# Nanobody changes against a SnoaL-like domain-containing protein

The site on this SnoaL-like domain-containing protein from Pseudomonadota posed a mixed chemical problem. Aromatic, aliphatic and proline side chains lay among acidic residues and a lysine, so a binder faced nonpolar surface and charges side by side. All structures and outcomes described here were predicted, and none was measured.

Target sequence: MSDAVTDYDHLLRSNLNRVFNERDPAKREAAIAELFVETPVMFEPTDIVQGRDAISQVAGQLLQKFGADFAFVPIATAVGHHGLARLAWQAGPRGGPVAVTGADVAEIVDGRIARLWVLLDPPT

Starting nanobody: QLQLVESGGGLVQAGGSMRLSCAASRNIWSYPMGWHRQAPGKQRELVAKIIFRRADYADSVKGRFTISRDNTKNTVYLQMNSLKVEDTAVYYCAAQGLFPKREYWGQGTQVTVSS

Here is the predicted structure of the unmutated complex.
Amino acid sequence: MSDAVTDYDHLLRSNLNRVFNERDPAKREAAIAELFVETPVMFEPTDIVQGRDAISQVAGQLLQKFGADFAFVPIATAVGHHGLARLAWQAGPRGGPVAVTGADVAEIVDGRIARLWVLLDPPT
Amino acid sequence: QLQLVESGGGLVQAGGSMRLSCAASRNIWSYPMGWHRQAPGKQRELVAKIIFRRADYADSVKGRFTISRDNTKNTVYLQMNSLKVEDTAVYYCAAQGLFPKREYWGQGTQVTVSS
Repeated sequence: MSDAVTDYDHLLRSNLNRVFNERDPAKREAAIAELFVETPVMFEPTDIVQGRDAISQVAGQLLQKFGADFAFVPIATAVGHHGLARLAWQAGPRGGPVAVTGADVAEIVDGRIARLWVLLDPPT
Repeated sequence: QLQLVESGGGLVQAGGSMRLSCAASRNIWSYPMGWHRQAPGKQRELVAKIIFRRADYADSVKGRFTISRDNTKNTVYLQMNSLKVEDTAVYYCAAQGLFPKREYWGQGTQVTVSS
């Protein structure tokens, strides 16, 4: 067993900022290769996204659909243990009203995201 | 798959109001939803769209039309006020899937505005 403790907050914040907020496909794909296992699975509310390339495509499509000023912003420190972590976030135009809130829940294997659930809070 | 059924269309006089409904077969909170219309001899055009709490409108209907969503009823609405003869069209409800080119469409409902 490694004595190193996975920094869940750093890992999940890096995923938001370098993957789901990153509009440059080359930078996003490099970050995915660093942060995700080779065969990751992402569970979105409407679909299951398998593989690094598909995750990159979905991230780009979400940013395109939401507009150039849209960003995901962490709203709390991630909580995690035993290879499972959660990060709460909000999303909307930068400096504007919050459009949606939710959380990322990730299964972590050897310091990398293996499975990622994107959970949307119900409308208030 | 997601199925959409429009209702509420019909004949209305210019200056009048009408509300269209689009019933969805499942929860629609995570789907970008929209209303499109197609007038005779014209291409289908986007009228209004809604994603989460953000709504957007074509310039021709801005200030007159309102898109809204009731997630407890899985229903999207288009409230149309101050109707003009130029608003006469078949109105379609649409939902956009997560992946490119995965779209869901209703069969459409006719709106006829008479002078």

Residues were numbered sequentially along each chain, without an antibody scheme. Each mutant was compared with the parent sequence, meaning the best design up to that point.

## F52L and G97P

Combining F52L in CDR2 with G97P in CDR3 gave a mutant that ranked far worse. In the parent, F52 had rested against target F66, V100 and L120, and the G97 backbone had hydrogen-bonded to target K65. The mutant could not be placed reliably, and neither change could be singled out.

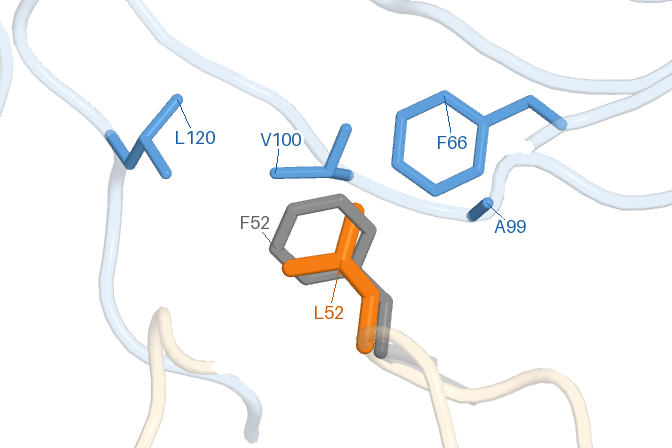
F52L is shown with the old side chain in gray, the new one in orange, and target F66, A99, V100 and L120 in blue. These views use one predicted model apiece and draw its polar contacts as dashes; a bond that most other predictions lack is treated as absent in the text.

## P100N

With P100N in CDR3, the design ranked far better and became the parent sequence. Proline had touched Q61 on a target helix, whereas asparagine made a backbone hydrogen bond to target K65. Elsewhere, binder R53 gained a backbone-to-backbone bond with target A99 and binder W29 reached target P122, although some other contacts lapsed. Removing the rigid proline may have let the binder settle differently.

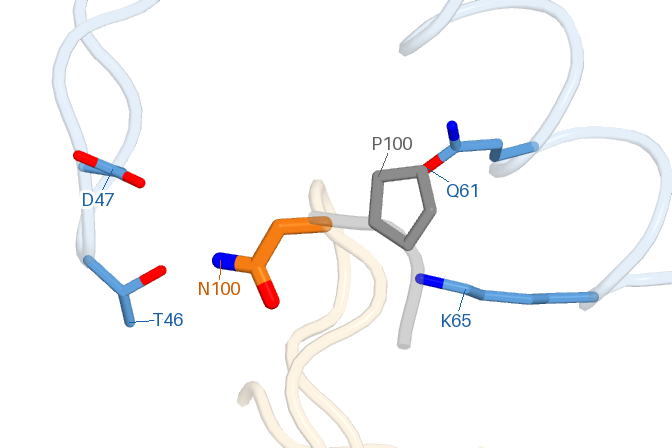
P100N is shown near target T46, D47, Q61 and K65, with the old binder overlaid on the new pose.

## G97P

On its own, G97P ranked worse. The backbone bond to target K65 survived, but binder R102 lost its salt bridge to target D47, and binder W29 and I51 left target P122 and K65, respectively. Proline may have restricted a loop shape that glycine allowed.

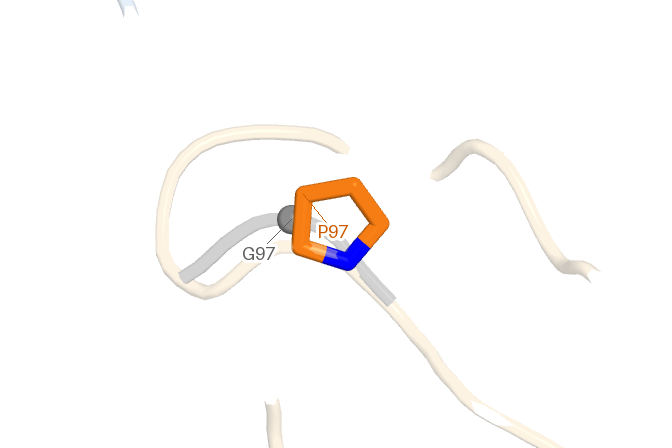
G97P is shown with no target residue near enough to draw.

## F52L

The single change F52L ranked far worse. Leucine kept target F66 and V100 but missed A99 and L120, and binder W29 and R53 lost hydrogen bonds to the target. The smaller side chain apparently could not span this nonpolar patch as the phenyl ring had.

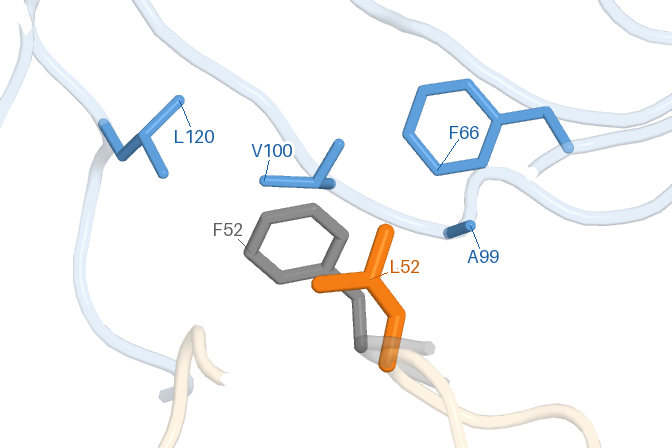
F52L appears beside target F66, A99, V100 and L120.

## R54L and A55I

The CDR2 pair R54L and A55I ranked better, and both were carried into the parent sequence. Arginine had lain against target F70 and P93; leucine kept these and added F66 and A99, a nonpolar group suited to an uncharged side chain. Binder position 55 made no steady target contact before or after. R54L was thus the likelier contributor, but neither change was tested alone.

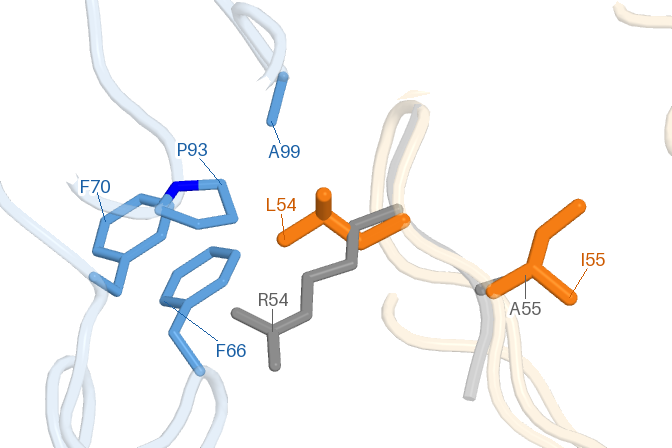
R54L and A55I are drawn with target F66, F70, P93 and A99.

## F52Y and N100L

Together, F52Y and N100L ranked far worse. Tyrosine retained target V100 and L120 but lost F66 and A99, while leucine only grazed target K65, without the backbone bond that asparagine had made. A hydroxyl in a nonpolar patch, the missing bond, or both could have been responsible.

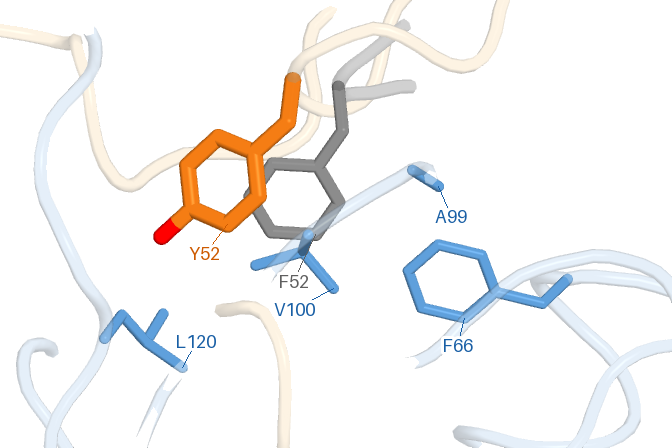
F52Y is shown among target F66, A99, V100 and L120.

## I51Y and L98E

The mutant carrying I51Y in CDR2 and L98E in CDR3 ranked far worse. Binder I51 had contacted target K65 and F66, and binder L98 had covered target L62 and F66. No dependable complex emerged, so crowding by tyrosine and a charge against nonpolar surface remained only possible explanations.

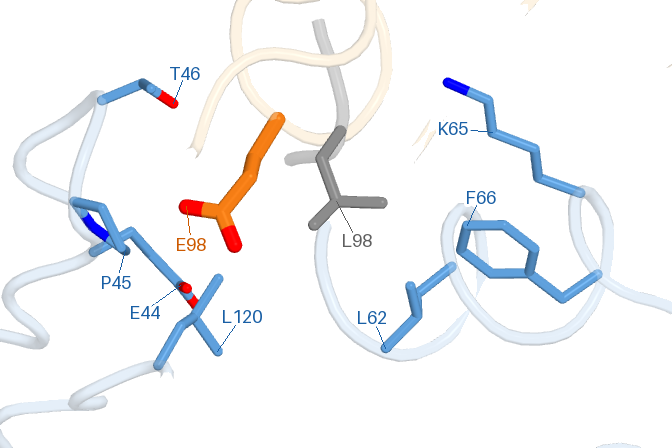
L98E appears with target residues including E44, L62, K65 and F66.

## W29Y

Changing CDR1 by W29Y left the design ranking worse. Tryptophan had hydrogen-bonded to the backbone of target D121 and lain along P122 and P123. Tyrosine kept only P123, which binder framework residue N71 no longer touched. The larger indole seemed better able to combine a hydrogen bond with proline packing.

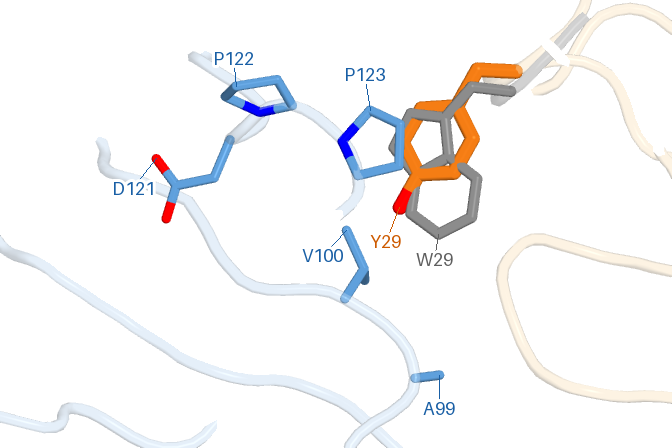
W29Y is drawn near target A99, V100, D121, P122 and P123.

## W29M

W29M also ranked worse than the parent sequence. Methionine reached target P122 and P123, but its side chain had no donor for the D121 backbone, and binder N71 again left target P123. Nonpolar contact alone appeared insufficient to replace tryptophan.

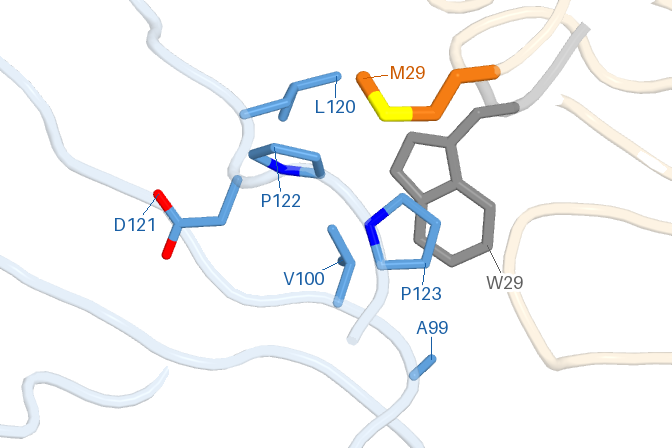
W29M is shown with target residues including D121, P122 and P123.

## L98W

With L98W, the mutant ranked far worse. Tryptophan kept leucine's contacts with target L62 and F66 and its backbone bond to K65, so these did not explain the result. Binder W29, L54 and F99 lost target P122, F66 and P45, respectively, suggesting that the extra bulk disturbed the wider fit.

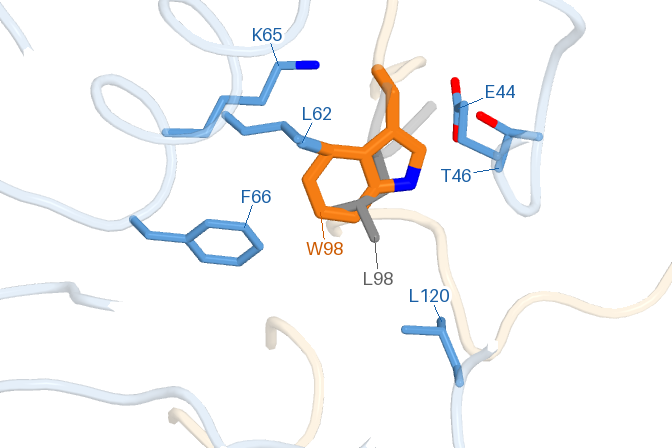
L98W is drawn with target residues including L62, K65 and F66.

## W29L and F52L

The double mutant W29L and F52L ranked far worse. Binder L29 touched target P122 and P123 without bonding to D121, and binder L52 retained only target V100. F52L alone had been very costly in an earlier parent, so the share due to W29L was unclear.

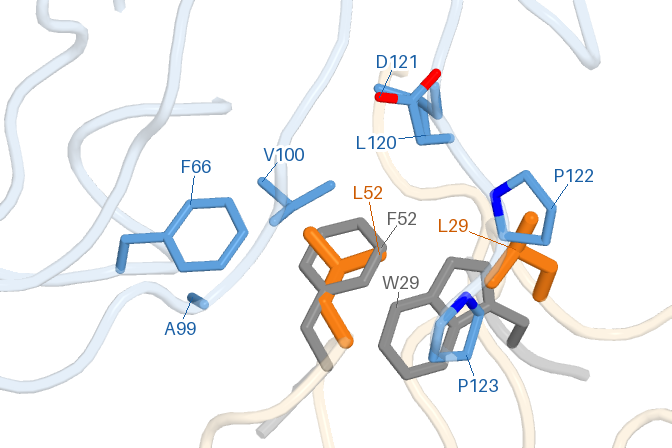
W29L and F52L appear with target residues including F66, V100, L120 and P123.

## W29T and F99K

Pairing W29T with F99K in CDR3 produced a design that ranked far worse and had no reliable placement. Binder F99 had rested on target E44, P45, V58 and L62. Lysine may have suited that partly nonpolar surface poorly, and threonine was probably too small to replace the indole.

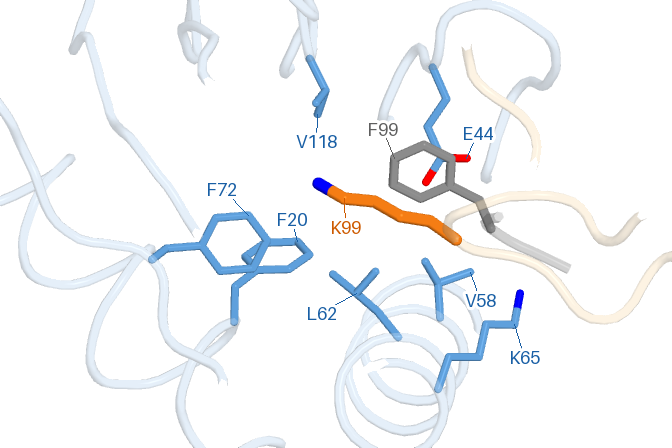
F99K is shown with target residues including E44, V58, L62 and K65.

## W29E and I51L

W29E with I51L ranked far worse. Glutamate kept only target P123, while leucine held target F66 but lost K65. An acidic side chain near target D121 may have been unfavorable, though the two effects could not be separated.

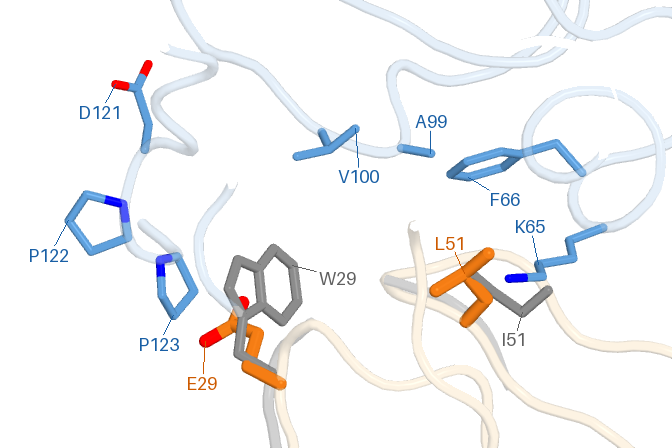
W29E and I51L are drawn with target residues including K65, F66, D121 and P123.

## L98Y and F99Y

The adjacent changes L98Y and F99Y ranked far worse. Binder Y98 traded target F66 for E44, and binder Y99 kept target V58 but shifted to D47, V49 and Q61. Binder R102 lost its salt bridge. The larger, more polar side chains may have displaced CDR3.

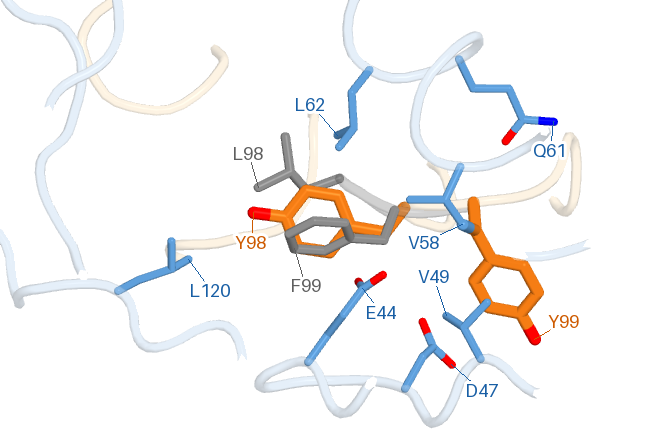
L98Y and F99Y appear with target residues including E44, D47, V58 and L62.

## S30T

S30T in CDR1 ranked about the same, and the parent sequence was retained. Serine had only brushed target L120, whereas threonine, with its added methyl group, rested against it. That contact brought no evident benefit.

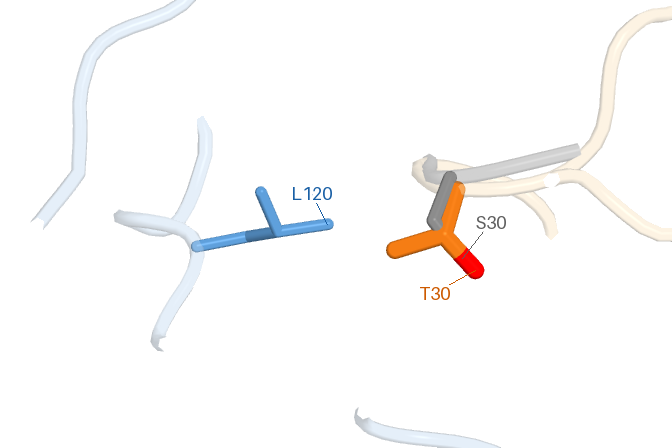
S30T is shown beside target L120.

## F99L

The F99L mutant ranked worse. Leucine kept target E44, V58 and L62 but exchanged P45 for D47, whose salt bridge with binder R102 disappeared. Binder K101 also left target Q61. The phenyl ring may have helped position the rest of CDR3.

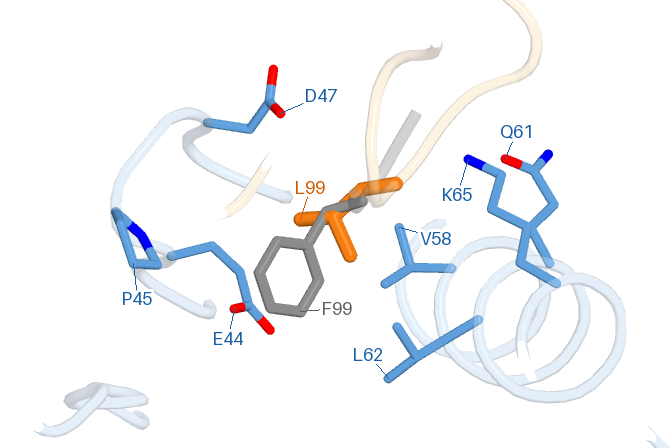
F99L is drawn with target residues including E44, P45, D47, V58 and L62.

## G97P in the parent carrying R54L and A55I

Repeated in this parent, G97P again ranked worse. Proline kept the backbone bond to target K65 and added contact with T46. The contacts did not explain the decline, although restricted backbone geometry would fit both single mutants.

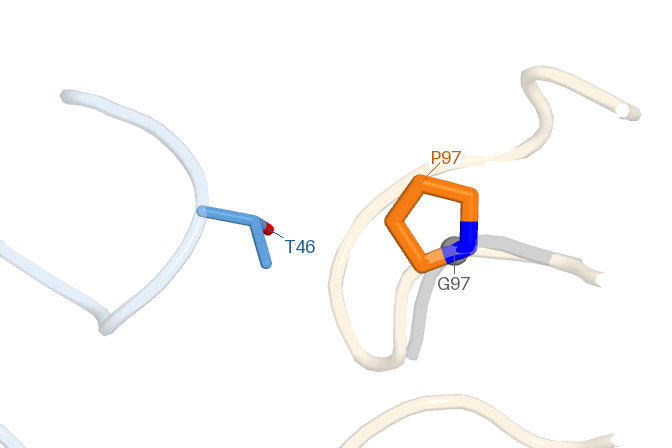
G97P is shown beside target T46.

## The final design and what the predictions favor

The best design carried R54L, A55I and P100N and ranked far better than the starting nanobody. Its interface was predicted with moderate confidence.

Final nanobody: QLQLVESGGGLVQAGGSMRLSCAASRNIWSYPMGWHRQAPGKQRELVAKIIFRLIDYADSVKGRFTISRDNTKNTVYLQMNSLKVEDTAVYYCAAQGLFNKREYWGQGTQVTVSS

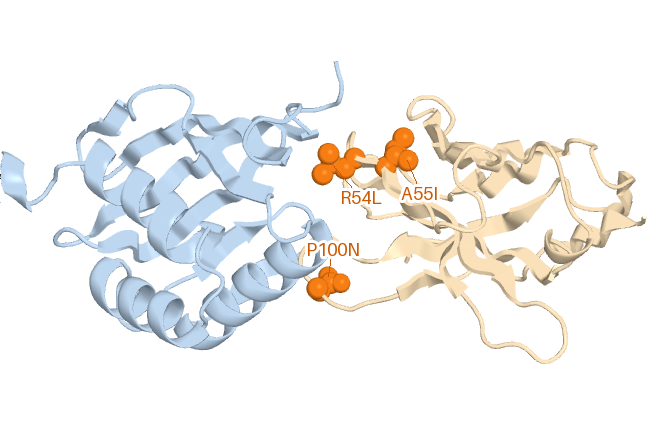
The final complex is shown with the target in pale blue, the binder in pale orange, and side chains that differ from the start as orange spheres.

The predictions favored closely fitted nonpolar side chains around target F66: phenylalanine at binder position 52, leucine at 98, and probably isoleucine at 51 and leucine at 54, which were changed only in paired mutants. They preferred tryptophan at 29, bonding to the target D121 backbone beside two prolines, and phenylalanine at 99, against target V58 and L62. In CDR3, they favored glycine at 97 and asparagine at 100, with the backbone meeting target K65 and binder R102 paired with target D47.

They disfavored proline at binder positions 97 and 100, smaller side chains at 29, 52 and 99, and extra bulk at 98. Mutants with new charges at 29, 98 or 99 also ranked far worse, although each carried a second change.